Shaping a minibinder against a SnoaL-like protein

The starting design is an 80-residue helical minibinder that lays its first helix across strands and helices of its target, a SnoaL-like domain-containing protein from the Terrabacteria group. All structures and binding changes here are computed predictions, not measurements.

Target: MLIPNDFRALADRIEIAALGAEFSDAVMMRDPDRLLTLFTDDAVLRIPDAQIELTGRAELQHALPRMQAAWEYFIQHTHAGVVELDGDTAAGRAPILELGRLKSGSSHSNYAIYHDRYRRTPDGWKFTERVYEIRYLDNSPLPGAPPGEHGLDVDVSAARLQG

Starting binder: SKREIRRRKQELKFRATMIAIAYGDFTDEEMHRIFVESDDDEFVELLDAEDVSKWFKQDFKGAELLLQVREEMKELNALE

Computed backbone of the complex, before any changes:
């Protein structure tokens, strides 16, 4: 006889972890519509080191696309973190490594931690709060760049040649 | 120490950049001139020379936060 009780908690943890990965991917793929779907309508995004607080759909809708559009290039890795489940809510932390250069010329390389809260909704788990805590900041000019004039048509889906 | 002051100034410029993006209507050229090209004294002067509120049409919280950063930069400049 199978007892599926742990199955629900495992599925919840997997889905919540996917939100962090989806956040980083949506930013890097310049997909602000998808990025906004990761949040509840009443969600809050905070960057305490700059005293920034964006509350609710309207403020997130104004700021997030502008933040994504500001980068010449941006790379963010969301790493495995911790999650504490409590029924239809959860809290957690996700370590972040990111770097980027703004079109305006500013550079940054940050090690940070997102402190997150989540809620189960009819459309799945969503962020209700993300708090970006900087643990290390380096805004020295980045010497590198994406591969040069190569907006190369890199076919990452290509099948391997046979034999 | 000089290293600590330098690091705090780096943090201030990062904060200013984030405020400008999140709340303001700066052009890429304005962002470059004020937050990248400027030295620490020019940063303070450029924010003094103009009505900062002109960049924050929908929410004056951004203007207040940016002026706080300017004052912190002024204080750090005085320590050197």
């Amino acid at each position: 006889m199978l007892i599926p009780n742990d199955f629900r908690a495992l599925a919840d943890r997997i889905e919540i972890a996917a939100l962090g990965a989806e956040f980083s991917d949506a930013v890097m793929m310049r997909d602000p519509d998808r990025l906004l779907t990761l949040f509840t309508d009443d969600a809050v995004l905070r960057i305490p080191d700059a005293q920034i607080e964006l509350t609710g759909r309207a403020e997130l809708q104004h700021a997030l696309p502008r933040m994504q559009a500001a980068w010449e290039y941006f790379i963010q890795h969301t790493h495995a973190g911790v999650v504490e489940l409590d029924g239809d809510t959860a809290a957690g932390r996700a370590p972040i490594l990111e770097l980027g250069r703004l079109k305006s010329g500013s550079s940054h390389s940050n090690y940070a931690i997102y402190h997150d809260r989540y809620r189960r909704t009819p459309d799945g788990w969503k962020f209700t709060e993300r708090v970006y805590e900087i643990r290390y900041l380096d805004n020295s000019p980045l010497p590198g760049a994406p591969p040069g004039e190569h907006g190369l048509d890199v076919d990452v889906s290509a099948a391997r040649l046979q034999g | 120490s000089k290293r600590e002051i330098r690091r705090r100034k780096q943090e201030l410029k990062f904060r200013a950049t984030m405020i400008a993006i999140a709340y303001g209507d700066f052009t890429d050229e304005e962002m470059h001139r004020i937050f990248v090209e400027s030295d620490d004294d020019e940063f303070v002067e450029l924010l003094d020379a103009e009505d900062v509120s002109k960049w924050f049409k929908q929410d004056f919280k951004g203007a207040e936060l940016l002026l706080q950063v300017r004052e912190e930069m002024k204080e750090l400049n005085a320590l050197e």

Along that first helix, binder Phe14 meets target His108, Ile134 and Leu137, while binder Ile19, Ala22 and Tyr23 gather around target Ile52. The backbones of binder Ile21 and Gly24 hydrogen-bond to target Arg66. The second helix rests against target Ser104 to Ser106, and the fifth touches target Gln51.

1. What is your verdict on Ala22→Ile, in the first helix: a help, a hindrance or neither? A help to predicted binding. Alanine touches only target Ile52, whereas isoleucine also reaches Met67 and forms a backbone hydrogen bond with Arg66. The larger nonpolar side chain probably fills this greasy patch better, although binder Tyr23 loses its contacts with target Glu53 and Leu54. This becomes the working design.

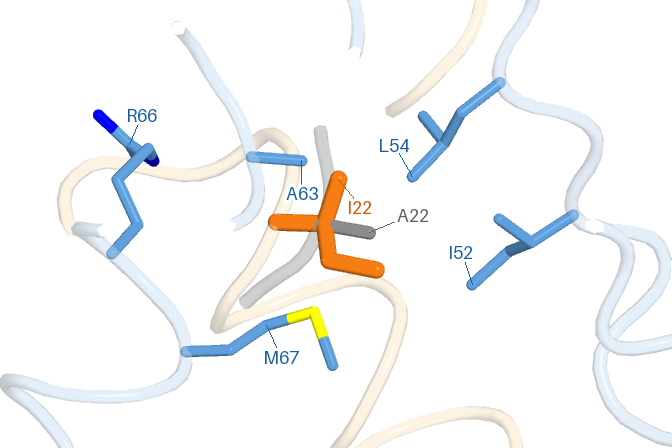
Ala22→Ile near target Ile52, Arg66 and Met67, with the old side chain gray, the new one orange and target residues blue. Here and below, any dashes link polar atoms that lie close in one sampled model; the text follows the consensus of the predictions, so the two can differ.

2. Does Gln10→Met + Phe14→Trp, earlier in that helix, hurt or help? It helps, the model predicts. Methionine trades a backbone hydrogen bond to target Asn139 for contact along Leu137, Asp138 and Asn139. Tryptophan keeps phenylalanine's partners, target Ile134 and Leu137, and adds Ile47, Asp49, His108 and Tyr132. Both plausibly bury more surface, so neither gets sole credit, and both are carried forward.

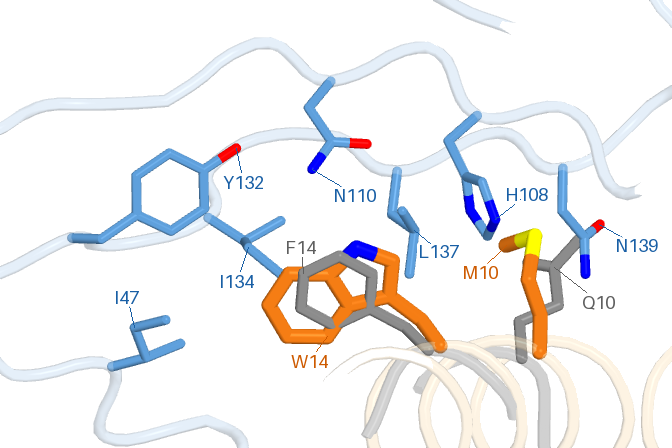
Gln10→Met + Phe14→Trp among target Ile47, His108, Tyr132, Ile134, Leu137 and Asn139.

3. True or false: with Glu64→Lys, the binder binds less well than the working design? False; it is predicted to bind about as well. Neither side chain at this fifth-helix position holds a lasting contact with the target, which may be why reversing the charge matters so little. Glu64 stays.

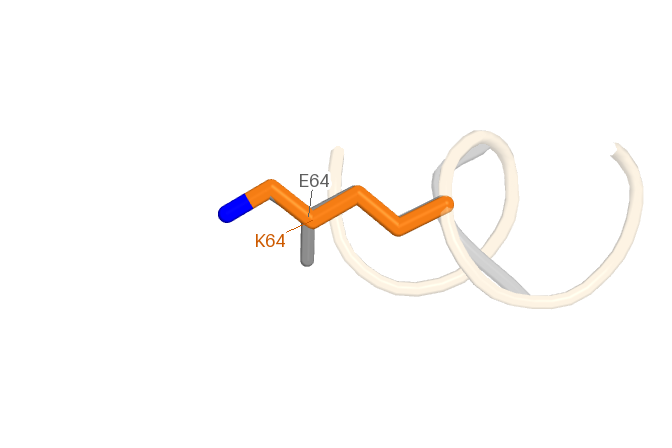
Glu64→Lys, with no target residue near enough to draw.

4. Is Asp40→Leu + Leu65→Lys a help, a hindrance or neither? A large hindrance in the prediction, and the pair is dropped. Position 40, in the third helix, stays off the interface. In the fifth, leucine's contact with target Gln51 gives way to a hydrogen bond from lysine to that residue's backbone, while binder Met10 and Glu11 lose target Leu137. Lost nonpolar contact may contribute, but so might an effect of Leu40 on the binder's fold.

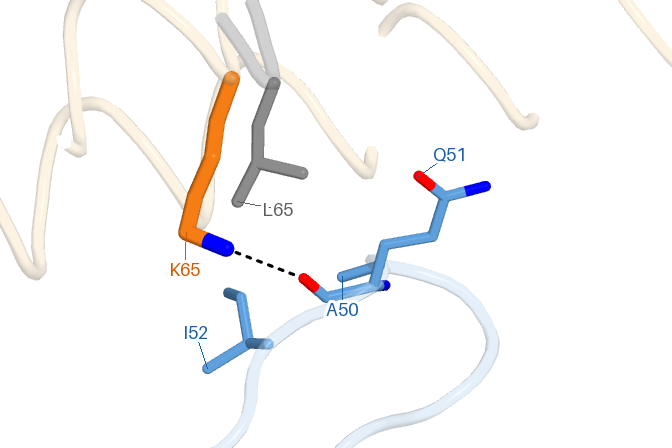
Leu65→Lys beside target Ala50, Gln51 and Ile52.

5. Would you say Phe43→Leu + Glu50→Gln hurts or helps? Neither, by the model's estimate. These positions, in the third and fourth helices, have no stable target partner before or after, which fits the unchanged result. Neither replacement is kept.

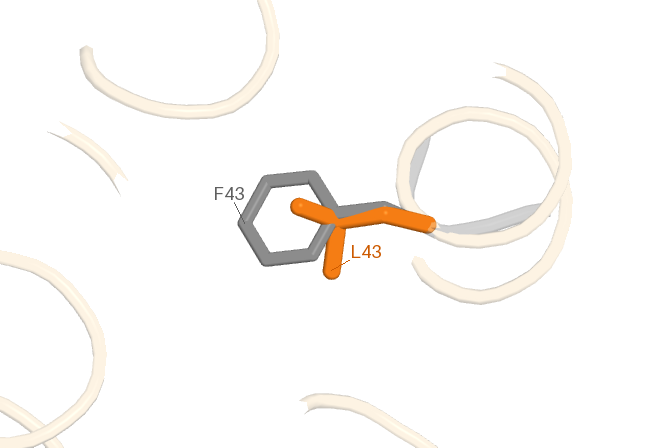
Phe43→Leu, with no target residue within drawing distance.

6. True or false: Ala20→Leu + Glu71→Arg weakens binding? False; computed binding is about level. Position 20 lies in the first helix, yet alanine and leucine alike only graze target Arg66, and position 71, in the fifth, engages nothing on the target with either charge. Extra bulk seems to offer little without a surface to cover, and the working design stands.

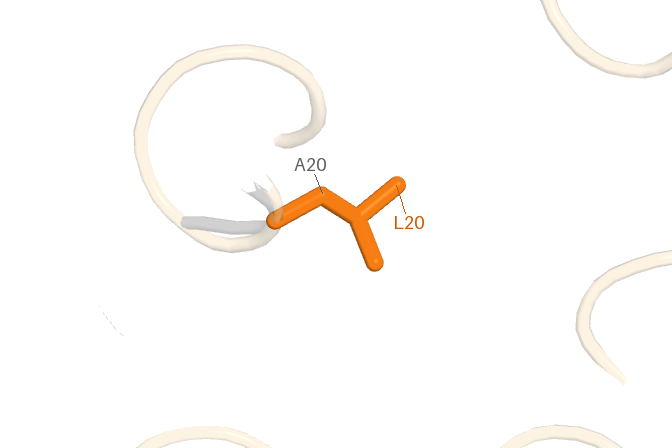
Ala20→Leu, with no target residue close enough to show.

7. How would you judge Glu11→Met + Arg15→Tyr, in the first helix: help, hindrance or neither? Neither, really, for predicted binding. Methionine keeps glutamate's contact with target Leu137 and adds Ile134. Tyrosine, like arginine, lies against target Asp49 and Ala50, but it also reaches Ile47 and hydrogen-bonds to the Asp49 side chain instead of its backbone. The contacts do not explain why these additions bring no gain, and the pair is set aside.

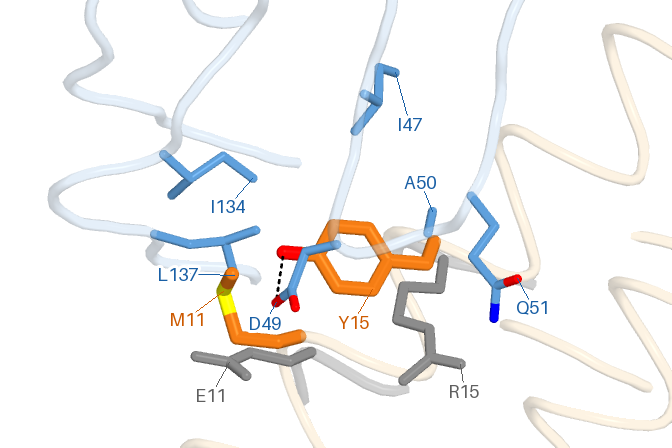
Glu11→Met + Arg15→Tyr near target Ile47, Asp49, Ala50, Ile134 and Leu137.

8. Does Trp14→Phe + Gly24→Val hurt or help? It hurts modelled binding badly and is discarded. Phenylalanine leaves all of tryptophan's partners for target Trp71 and Leu102, and valine, in the loop after the first helix, loses glycine's backbone hydrogen bond to target Arg66. Binder Ile19 and Ile21 also shed contacts, suggesting that the helix shifts. Phe14 reaches the usual patch in the starting design, so the smaller ring may not be the whole cause.

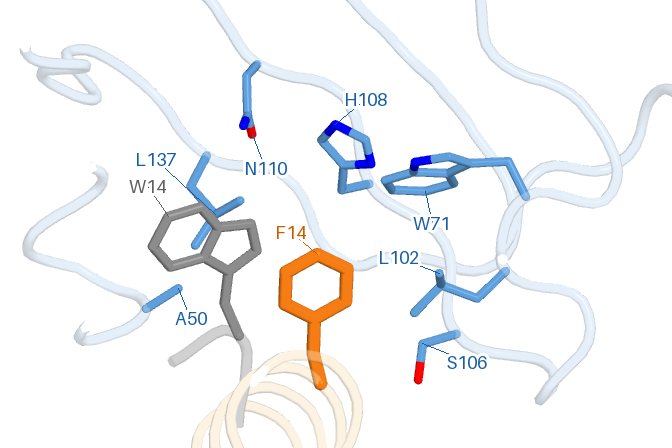
Trp14→Phe with target Trp71, Leu102, His108 and Leu137.

9. True or false: Ile19→Phe, in the first helix, leaves the binder behind the working design? True; it is expected to bind less well. The ring keeps target Ile52 and adds Ala50, but binder Tyr23 loses its own hold on Ile52. A bulky side chain here may crowd its neighbors, so Ile19 remains.

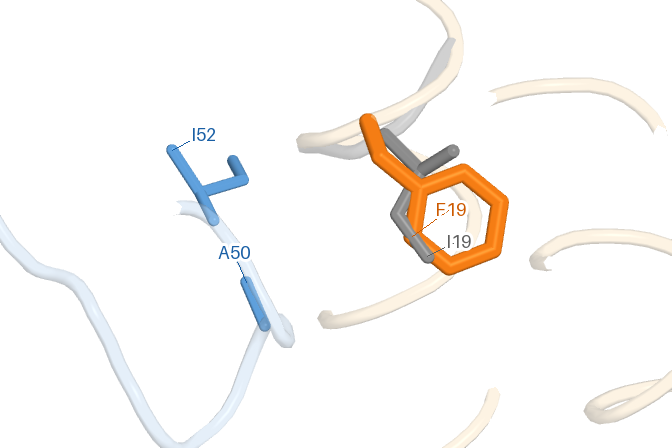
Ile19→Phe beside target Ala50 and Ile52.

10. What do you make of Tyr23→Glu + Leu65→Gln: help, hindrance or neither? A predicted hindrance, and it is not kept. Tyrosine covers target Ile52, whereas glutamate merely brushes Arg66, and binder Ile19 leaves Ile52 too. Glutamine exchanges leucine's contact with target Gln51 for a hydrogen bond to its backbone. Uncovering Ile52 is a likely cost, though either replacement could be responsible.

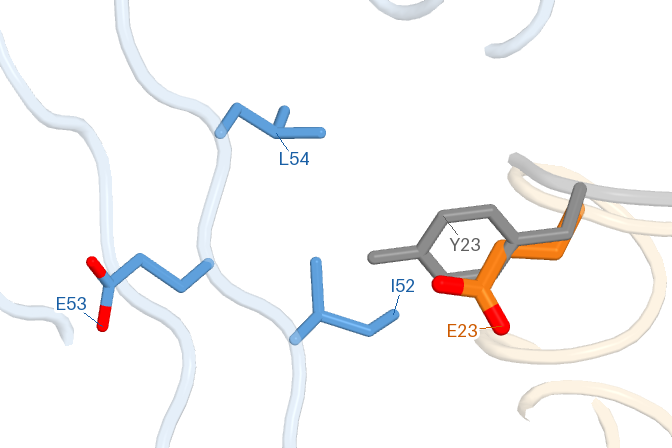
Tyr23→Glu near target Ile52, Glu53 and Leu54.

11. Will Met10→Thr + Ile22→Met hurt or help? It hurts in the calculation. The short threonine makes a backbone hydrogen bond to target Asn139 but gives up Leu137 and Asp138. Met22 keeps target Ile52 and Met67 and adds Ile47, while losing the backbone bond to Arg66. Less reach at one site or more flexibility at the other could explain the decline, and both replacements are dropped.

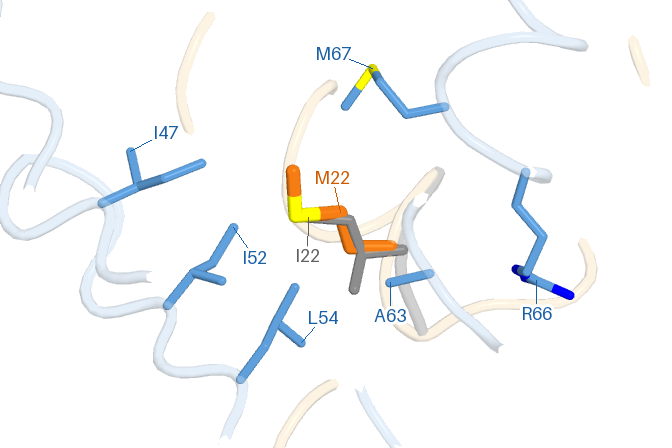
Ile22→Met among target Ile47, Ile52, Arg66 and Met67.

12. True or false: Arg7→Tyr costs the binder some affinity? False; predicted affinity is much the same. Near the start of the first helix, arginine has no settled target contact and tyrosine only skims target Leu137. The position appears too peripheral to matter much, and Arg7 stays.

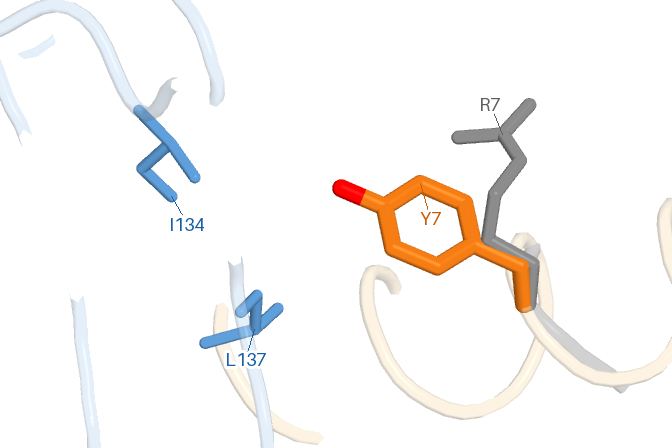
Arg7→Tyr near target Ile134 and Leu137.

13. Would you call Ile22→Asp a help, a hindrance or neither? A severe hindrance to computed binding. Aspartate still lies against target Ile52 and Met67, though the backbone bond to Arg66 disappears. Burying a charge between nonpolar side chains means stripping away its water, which is probably the main penalty. Ile22 is retained.

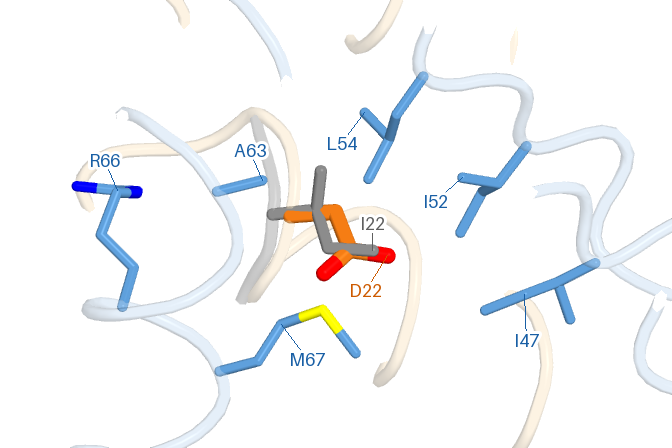
Ile22→Asp among target Ile52, Leu54, Arg66 and Met67.

14. Does Ile19→Met + Gly24→Gln hurt or help? It is predicted to hurt, so the working design is unchanged. Where isoleucine sits against target Ile52, methionine makes only glancing contact with Ala50, Gln51 and Ile52, and binder Tyr23 also slips off Ile52. Glutamine preserves the loop's backbone bond to target Arg66. Looser packing is a plausible cause, but losing glycine's backbone freedom may also count.

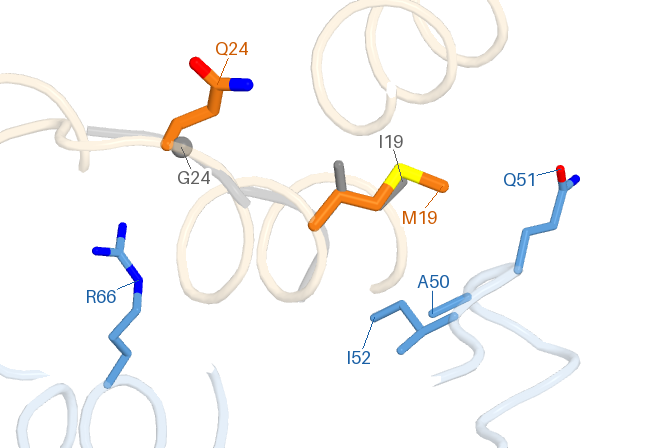
Ile19→Met + Gly24→Gln with target Ala50, Gln51, Ile52 and Arg66.

15. True or false: with Ile19→Val, the binder holds the target less well? False; modelled binding is about equal. Valine branches close to the backbone, as isoleucine does, and still touches target Ile52, suggesting that a compact nonpolar side chain is enough. With no gain, it is not adopted.

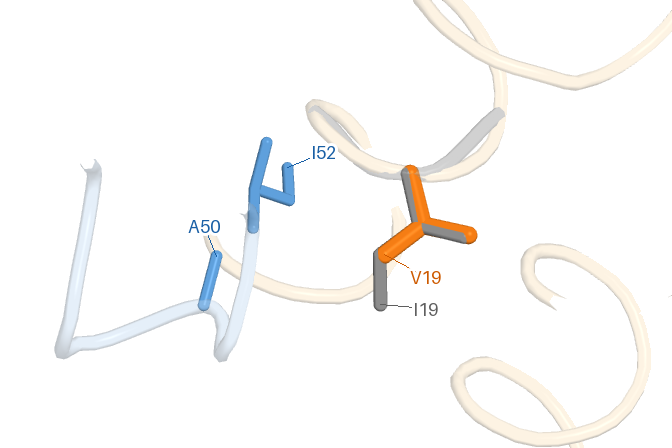
Ile19→Val beside target Ala50 and Ile52.

16. What is your verdict on Tyr23→Leu: help, hindrance or neither? Neither, the prediction says, and Tyr23 stays. Leucine takes over the contact with target Ile52, so a ring seems unnecessary here. Binder Ile21 and Ile22 lose their backbone bonds to target Arg66, perhaps offset by a new contact between binder Ile22 and target Leu54.

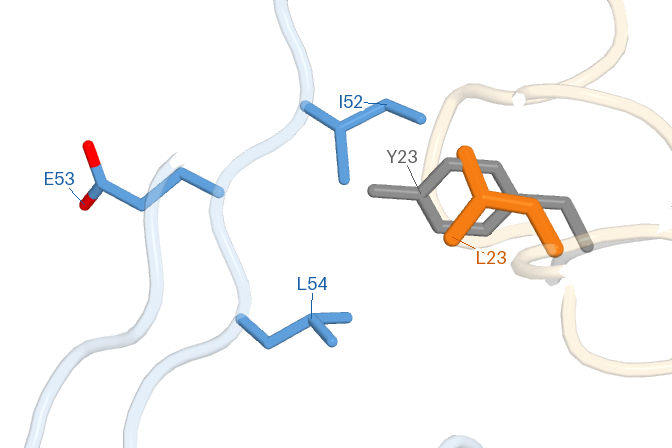
Tyr23→Leu near target Ile52, Glu53 and Leu54.

The best design comes from round 2 and carries Gln10→Met + Phe14→Trp + Ala22→Ile. It is predicted to bind far better than the start, with a confidently modelled interface.

Final binder: SKREIRRRKMELKWRATMIAIIYGDFTDEEMHRIFVESDDDEFVELLDAEDVSKWFKQDFKGAELLLQVREEMKELNALE

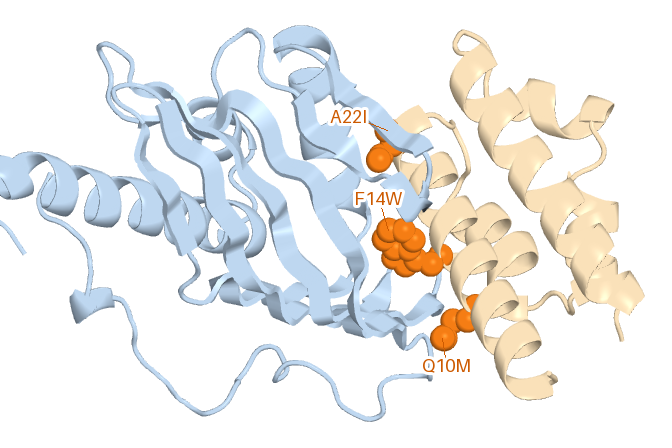
The final complex, with the target pale blue, the binder pale orange and the side chains that differ from the start as orange spheres.

The predictions favor a first helix that covers two largely nonpolar patches. At one, a long Met10 and a broad Trp14, which improve the design as a pair, spread over the target's surface around Ile134 and Leu137. At the other, around target Ile52 and Met67, the binder does best with isoleucine at 22, isoleucine or valine at 19, and tyrosine or leucine at 23. Around this core, binder Arg15 hydrogen-bonds to target Asp49, binder Gly24 and Asp25 engage target Arg66, and binder Met31 and His32 meet target Ser104.

The clearest things to avoid, on these predictions, are a negative charge at binder position 22 and a bulky ring at 19. Replacing Gly24, or making position 23 or 65 polar, also looks risky, though that evidence comes only from paired replacements. Changes away from the interface bring no predicted gain, and extra contacts do not guarantee one.